Changing a minibinder against a leucine-rich repeat domain

The target is a leucine-rich repeat-containing N-terminal plant-type domain-containing protein from Pentapetalae.

Target sequence: MPLNWSSPDCCHWEGVACGPNSRVTSLELPVRGLRGSISPSLGNLTYLSHLNLTRNWLSGNLPDVLLSRFTHLGILSSNKLFNERPLSLPLPFSIQVVDLSSNLFTQMIQTSFLKMASALVIFNVSYNFFSGPLHHLSAPVPHS

Starting binder sequence: MKKRLRYRKSVRRYKDDDGELTVYNDIPYIGDDDDDVDEETEEYLERVEREVEEVIEEFLRFRRERRR

All structures here are computed models, and the effect of each sequence change was inferred from a structure predictor's confidence in the interface, not measured in a laboratory.

Problem: The starting design is the first baseline. In it, the binder's Y24, on strand 3, lies against the target's I122 and N124 while its backbone pairs with F123, V125 and S126. On the helix, Y44 rests on the target's L134, and R47 comes only loosely near S131. Describe the change in predicted affinity resulting from Y24→F + Y44→W + R47→V.

Solution: Predicted affinity holds steady, so the baseline stays. F24 keeps every contact of Y24, W44 moves to the target's S131 and L137, and V47 touches nothing steadily. The tyrosine hydroxyl at 24 is probably dispensable, since the aromatic ring remains, though three mutations together could mask small effects.

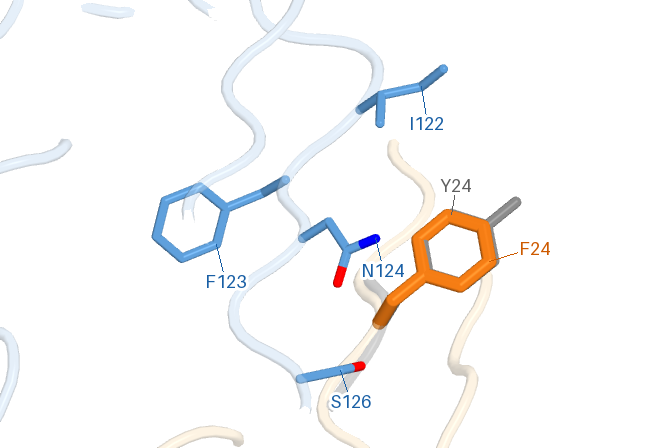
Y24→F in close-up, with the old side chain in gray, the new one in orange and the target's I122, F123, N124 and S126 in blue. Throughout, dashed lines are the polar contacts of just the one model drawn; the description keeps to bonds found in a majority of the models.

Problem: Y24 is changed again, this time with two helix residues: V55, which sits against the target's I109 and Q110, and R66, which is loosely near K115 and M116. Does Y24→V + V55→M + R66→K improve binding to the target?

Solution: No, it is predicted to make binding much worse, and the baseline is kept. V24 still pairs through its backbone but no longer reaches the target's I122. M55 touches I109, T111, L114 and F123, while K66 has no steady contact. Valine is smaller than tyrosine and has no ring, which may leave I122 poorly covered, but the other mutations could share the blame.

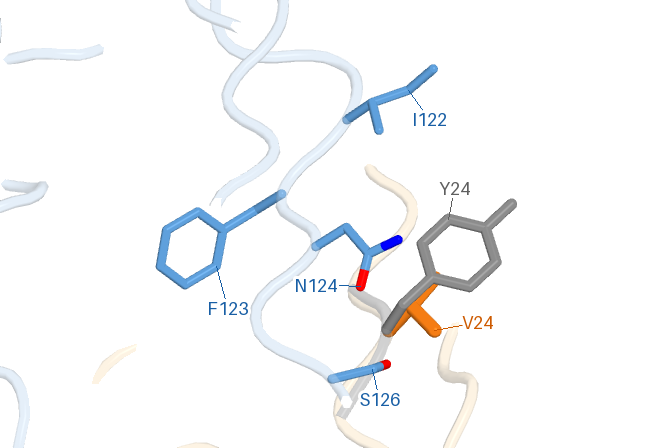
Y24→V beside the target's I122, F123, N124 and S126.

Problem: The binder's V23, on strand 3, rests on the target's F123. D26, in the loop after that strand, lies against S126 and Y127, bonds to both through its backbone, and also hydrogen-bonds to Y127 through its side chain. E58, on the helix, sits by T111. Could you give me your best estimate of whether V23→I + D26→A + E58→Q strengthens, weakens or preserves binding to the target?

Solution: Weakens, and by a lot, by this estimate; the baseline is unchanged. I23 and Q58 keep their contacts, and A26 keeps its backbone bonds but loses the side-chain bond to the target's Y127. Alanine has no polar group to replace it, a plausible though unisolated cause.

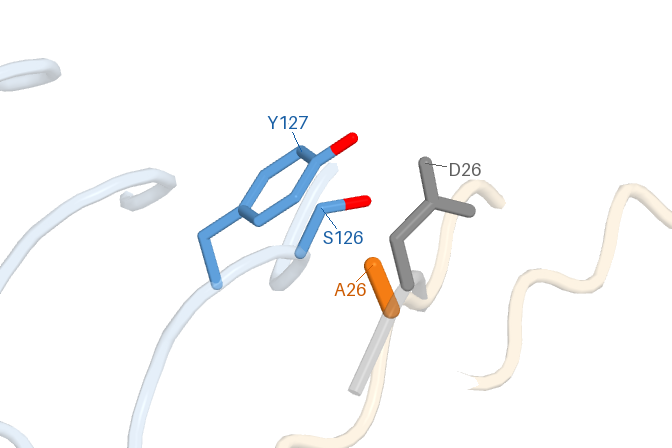
D26→A next to the target's S126 and Y127.

Problem: Y24 still covers the target's I122 and N124, and R47 still hovers near S131. Is the Y24→S + R47→M variant worse at binding than the baseline?

Solution: Yes, it is predicted to be worse, so it is set aside. S24 keeps the backbone pairing but loses I122, while M47 gains contact with the target's S131 and L137. Serine is small and polar, probably a poor cover for a greasy isoleucine.

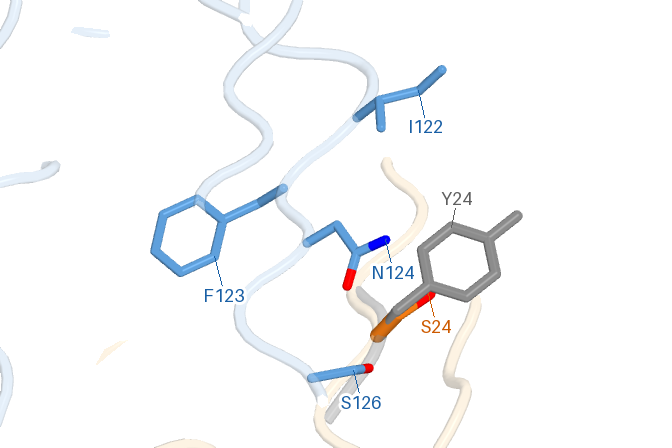
Y24→S beside the target's I122, F123, N124 and S126.

Problem: The binder's L21, on strand 3, nestles against the target's L120, V121 and I122. E58 touches T111 from the helix. Relative to the baseline, would L21→W + E58→A be expected to raise or lower binding to the target?

Solution: Lower it, most likely, and severely; the baseline stands. W21 keeps L120 and V121 but loses I122, and A58 still touches T111. Elsewhere, F62 gains the target's M116 and R66 gains S118. Tryptophan's bulk may fit badly here, though E58→A is not ruled out.

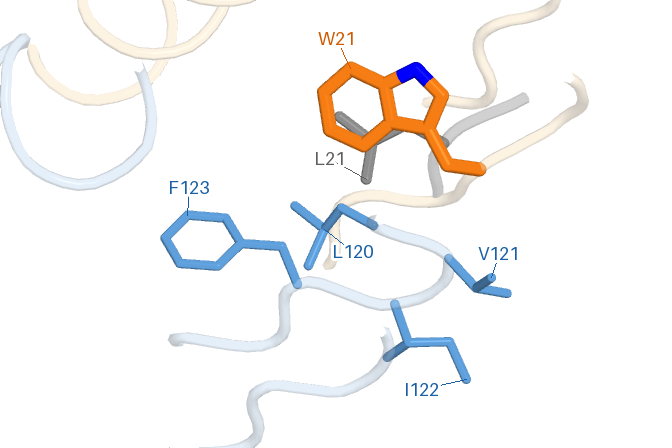
L21→W among the target's L120, V121, I122 and F123.

Problem: L21 changes again, along with its neighbor E20, which is only loosely near the target's L120 and V121. Describe the change in predicted affinity resulting from E20→N + L21→Q.

Solution: Predicted affinity falls sharply, and the baseline holds its place. The model cannot place this variant reliably, so there are no new contacts to read. Glutamine puts a polar group where leucine met greasy residues, which is a likely part of the problem.

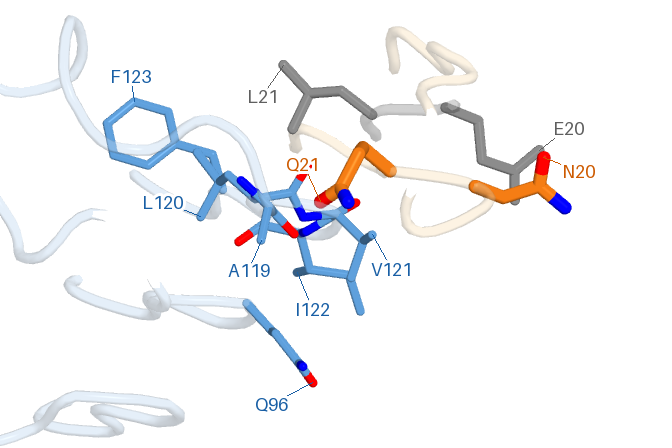
L21→Q and E20→N, laid onto the earlier design's pose near the target's Q96, A119, L120, V121, I122 and F123.

Problem: On the helix, the binder's V48 sits against the target's F130, while E54 has no steady contact. Does V48→L + E54→Q improve binding to the target?

Solution: No, binding is predicted to be worse, and the baseline remains. L48 touches the target's S131 instead of F130, and Q54 still touches nothing steadily. The longer leucine may have cost the contact with the F130 ring.

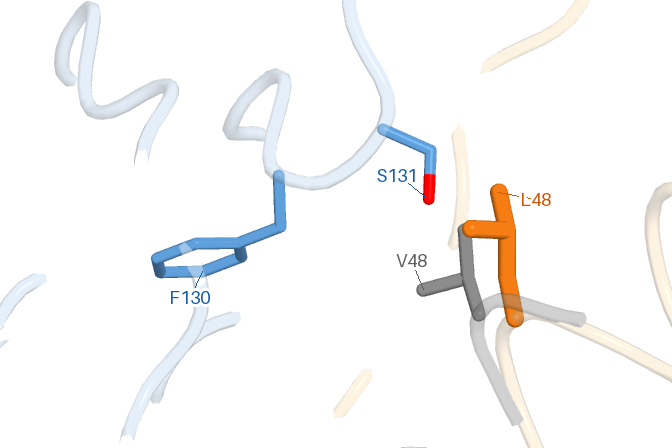
V48→L near the target's F130 and S131.

Problem: E54 is free of steady contacts, and its helix neighbor V55 rests on the target's I109 and Q110. Could you give me your best estimate of whether E54→R + V55→P strengthens, weakens or preserves binding to the target?

Solution: Weakens, drastically, by this estimate, so nothing is carried forward. No trustworthy placement emerges, and hence no contacts. Proline tends to disrupt a helix, which probably matters more than anything at the unengaged position 54.

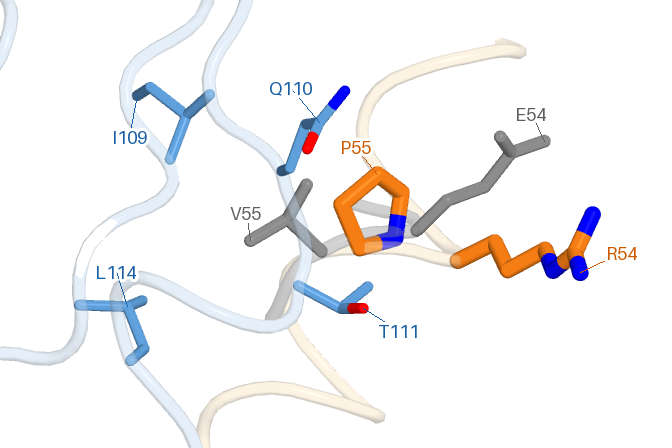
V55→P and E54→R, laid onto the earlier design's pose near the target's I109, Q110, T111 and L114.

Problem: The binder's T22 pairs with the target's V121 and F123 through its backbone alone. On the helix, F59 covers L114 and A117, and R66 is loosely near K115 and M116. Is the T22→F + F59→Y + R66→W variant worse at binding than the baseline?

Solution: Yes, far worse by prediction; the baseline is retained. The model offers no dependable pose, and with three mutations at once the contacts cannot say which one does the damage.

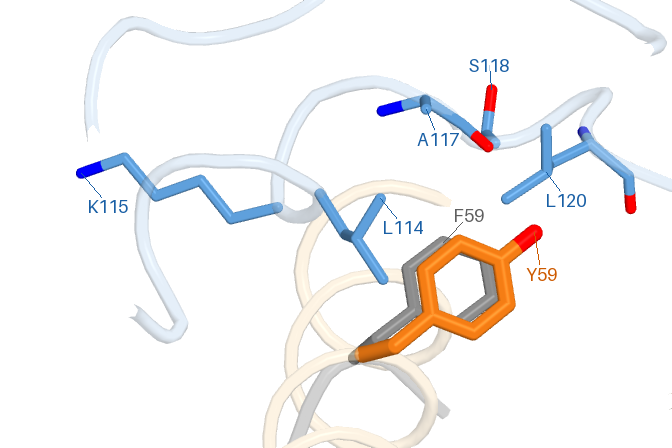
F59→Y, laid onto the earlier design's pose near the target's L114, K115, A117, S118 and L120.

Problem: Three contact residues change together: L21 (against the target's L120, V121 and I122), Y24 (against I122 and N124) and V55 (against I109 and Q110). Relative to the baseline, would L21→Q + Y24→L + V55→G be expected to raise or lower binding to the target?

Solution: Lower it greatly, most likely, leaving the baseline as it was. Again no reliable pose results. The variant swaps a greasy side chain for a polar one, removes a ring and strips a side chain from the helix, so a loss is unsurprising, but its main source is unknown.

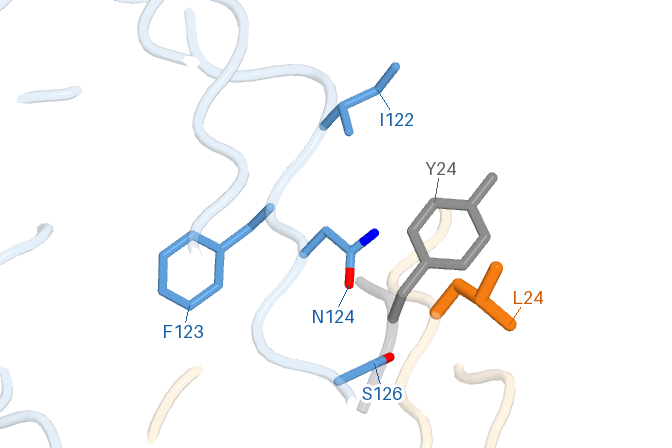
Y24→L, laid onto the earlier design's pose near the target's I122, F123, N124 and S126.

Problem: L21 is replaced once more, with E20, loosely near the target's L120 and V121, and E40, loosely near H136. Describe the change in predicted affinity resulting from E20→K + L21→F + E40→Q.

Solution: Predicted affinity drops steeply, and the baseline is not replaced. F21 touches only the target's V121, losing L120 and I122. K20 remains loosely placed, and Q40 has no steady contact. A flat, bulky ring seems a poor substitute for leucine here, if L21→F is the cause.

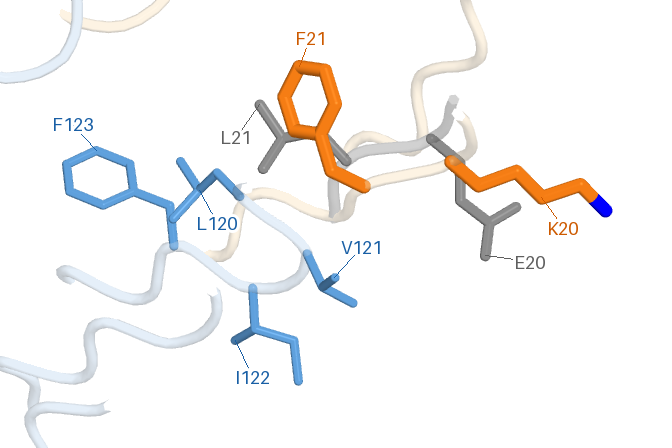
L21→F and E20→K among the target's L120, V121, I122 and F123.

Problem: The binder's I30, on strand 4, rests on the target's L137, and V55 on I109 and Q110. Does I30→G + V55→P improve binding to the target?

Solution: No, it is predicted to make binding far worse, so the baseline persists. There is no confident placement to inspect. Proline in the helix is again a likely culprit, though glycine also removes the whole side chain at 30.

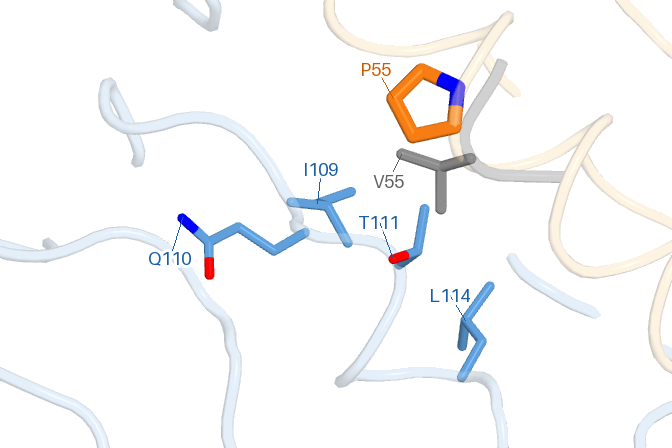
V55→P, laid onto the earlier design's pose near the target's I109, Q110, T111 and L114.

Problem: D26 holds the target's S126 and Y127, including a side-chain hydrogen bond to Y127, and V55 touches I109 and Q110. Could you give me your best estimate of whether D26→H + V55→T strengthens, weakens or preserves binding to the target?

Solution: Weakens, by this estimate, and the baseline continues. H26 keeps the backbone bonds but not the side-chain bond, and T55 touches only the target's T111. Threonine is more polar than valine, so it may suit this greasy patch less well.

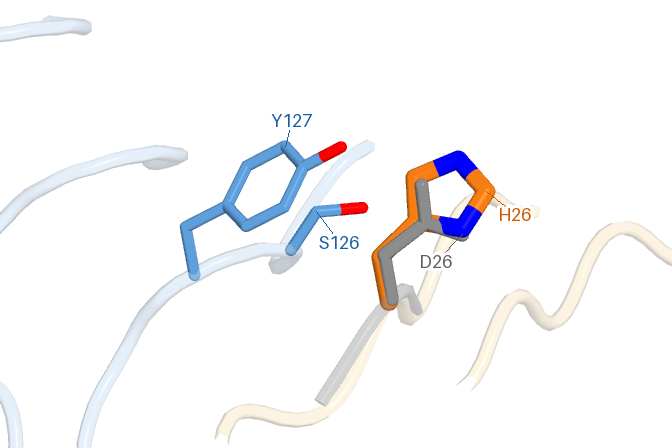
D26→H next to the target's S126 and Y127.

Problem: L21 sits against the target's L120, V121 and I122, and its neighbor T22 pairs by backbone with V121 and F123. Is the L21→I + T22→E variant worse at binding than the baseline?

Solution: No, it is predicted to be better, and it becomes the new baseline. I21 keeps L120 and V121 but loses I122. E22 keeps the same backbone pairing, and F59 gains the target's L120. Isoleucine preserves the greasy character at 21, but these contacts do not fully explain the gain.

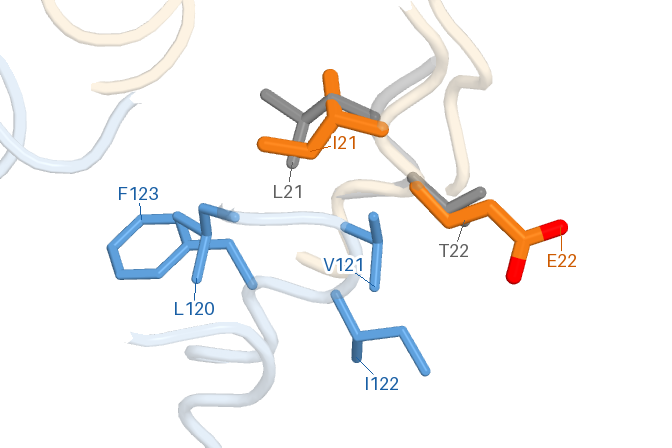
L21→I and T22→E among the target's L120, V121, I122 and F123.

Problem: In the new baseline, I30 rests on the target's L137, E54 is loosely near T111, and F59 covers L114, A117 and L120. Relative to the baseline, would I30→L + E54→K + F59→L be expected to raise or lower binding to the target?

Solution: Raise it, most likely, so all three mutations are carried forward. Yet L30 loses its steady contact, K54 stays loosely near T111, and L59 keeps only A117 and L120. The contacts do not explain the improvement; they show only that the smaller, still greasy leucine is tolerated at 59.

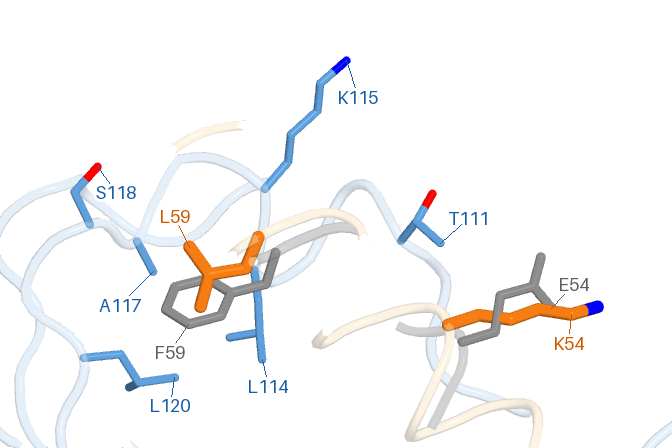
F59→L and E54→K near the target's T111, L114, K115, A117, S118 and L120.

Problem: In the updated baseline, D26 holds the target's S126 and Y127 without a side-chain bond, V55 touches I109, T111 and L114, and D35, in a loop, touches nothing steadily. Describe the change in predicted affinity resulting from D26→N + D35→E + V55→I.

Solution: Predicted affinity falls heavily, and the baseline is kept. N26 gains a side-chain bond to the target's Y127 and I55 adds Q110, but the pose shifts, and I21 loses L120. Local gains evidently do not rescue the whole; isoleucine's extra size at 55 may be part of the reason.

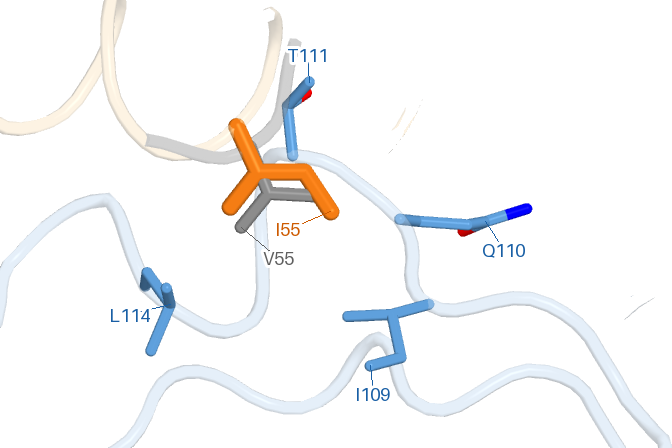
V55→I near the target's I109, Q110, T111 and L114.

Problem: I21 rests on the target's L120, E22 pairs by backbone with V121 and F123, and I56, on the helix, is loosely near L114 and F123. Does I21→V + E22→D + I56→L improve binding to the target?

Solution: No, it is predicted to make binding much worse, and the baseline is untouched. V21 touches L120 and V121, D22 keeps its pairing, L56 is near L114 only, and R63 gains a bond to the backbone of the target's L120. The contacts look almost intact, so they do not explain the drop.

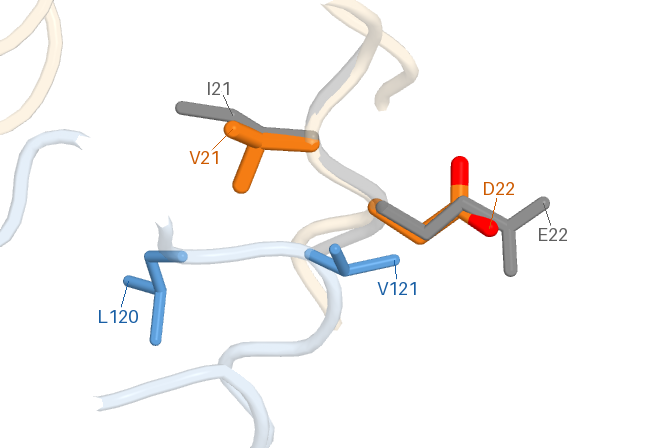
E22→D and I21→V beside the target's L120 and V121.

Problem: Two earlier mutations return without D35→E: D26 still holds the target's S126 and Y127, and V55 still touches I109, T111 and L114. Could you give me your best estimate of whether D26→N + V55→I strengthens, weakens or preserves binding to the target?

Solution: Weakens, strongly, by this estimate; the baseline survives. N26 again gains the side-chain bond to Y127, and I55 keeps all of V55's contacts. D35→E is therefore not needed for the loss, which must come from D26→N, V55→I or the pair.

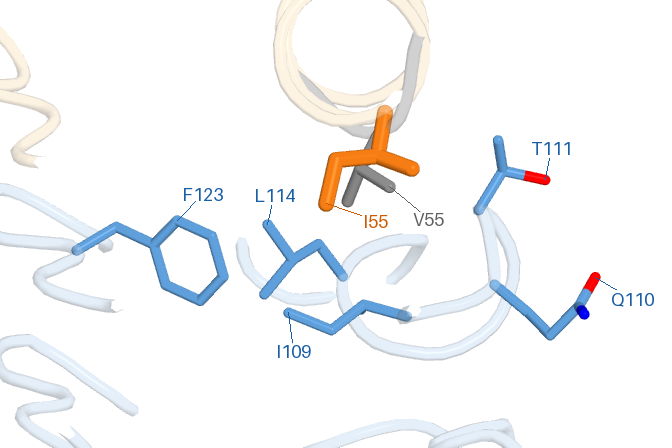
V55→I near the target's I109, Q110, T111, L114 and F123.

Problem: E22 pairs by backbone with the target's V121 and F123, V23 rests on F123, and E51, on the helix, sits against M108. Is the E22→F + V23→K + E51→M variant worse at binding than the baseline?

Solution: Yes, far worse by prediction, so the baseline does not change. No confident pose is available. Lysine brings a charge to where valine met the target's F123 ring, a likely but unisolated cause.

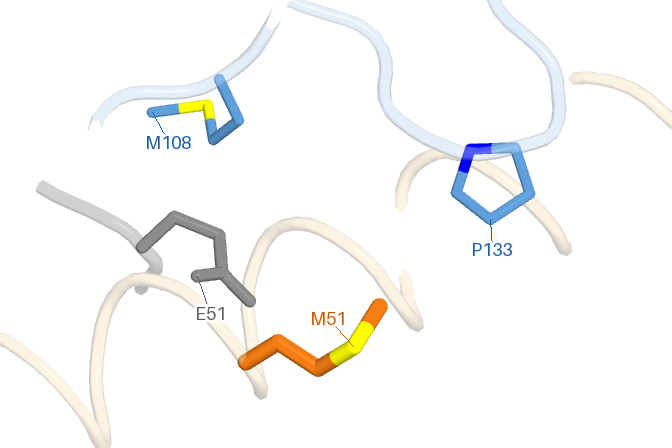
E51→M, laid onto the earlier design's pose near the target's M108 and P133.

The best design overall is therefore the variant that added I30→L + E54→K + F59→L to L21→I + T22→E. It is predicted to bind far better than the starting design.

Final binder sequence: MKKRLRYRKSVRRYKDDDGEIEVYNDIPYLGDDDDDVDEETEEYLERVEREVEKVIEELLRFRRERRR

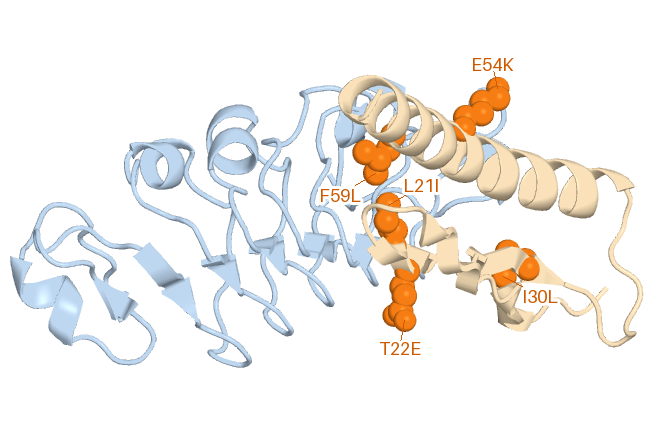
The whole final complex, with the target in pale blue, the binder in pale orange and the side chains that differ from the start as orange spheres.

What does this target want from a binder? The predictions favor a strand, residues 21 to 26, whose backbone pairs with the target's 121 to 127 stretch, backed by a helix with a mostly greasy face. Every variant combined mutations, so these lessons are leanings, not proofs.

On the strand, position 21 favors isoleucine, with leucine workable; tryptophan, phenylalanine, glutamine and valine appear only in variants that lose. Position 22 works through its backbone and accepts threonine or glutamate, while both variants with phenylalanine there fail. Position 23 should probably stay greasy to meet F123. Position 24 favors an aromatic ring, tyrosine or phenylalanine, over valine, serine or leucine. Position 26 is best left as aspartate, since alanine, histidine and asparagine all come with losses, even when asparagine gains a bond.

On the helix, keep valine at 55: methionine, proline, glycine, threonine and isoleucine all accompany losses. Keep valine at 48, against F130, and a greasy leucine at 59, against A117 and L120. Avoid proline within the helix, polar side chains in greasy contacts, and the assumption that more contacts mean a better predicted binder.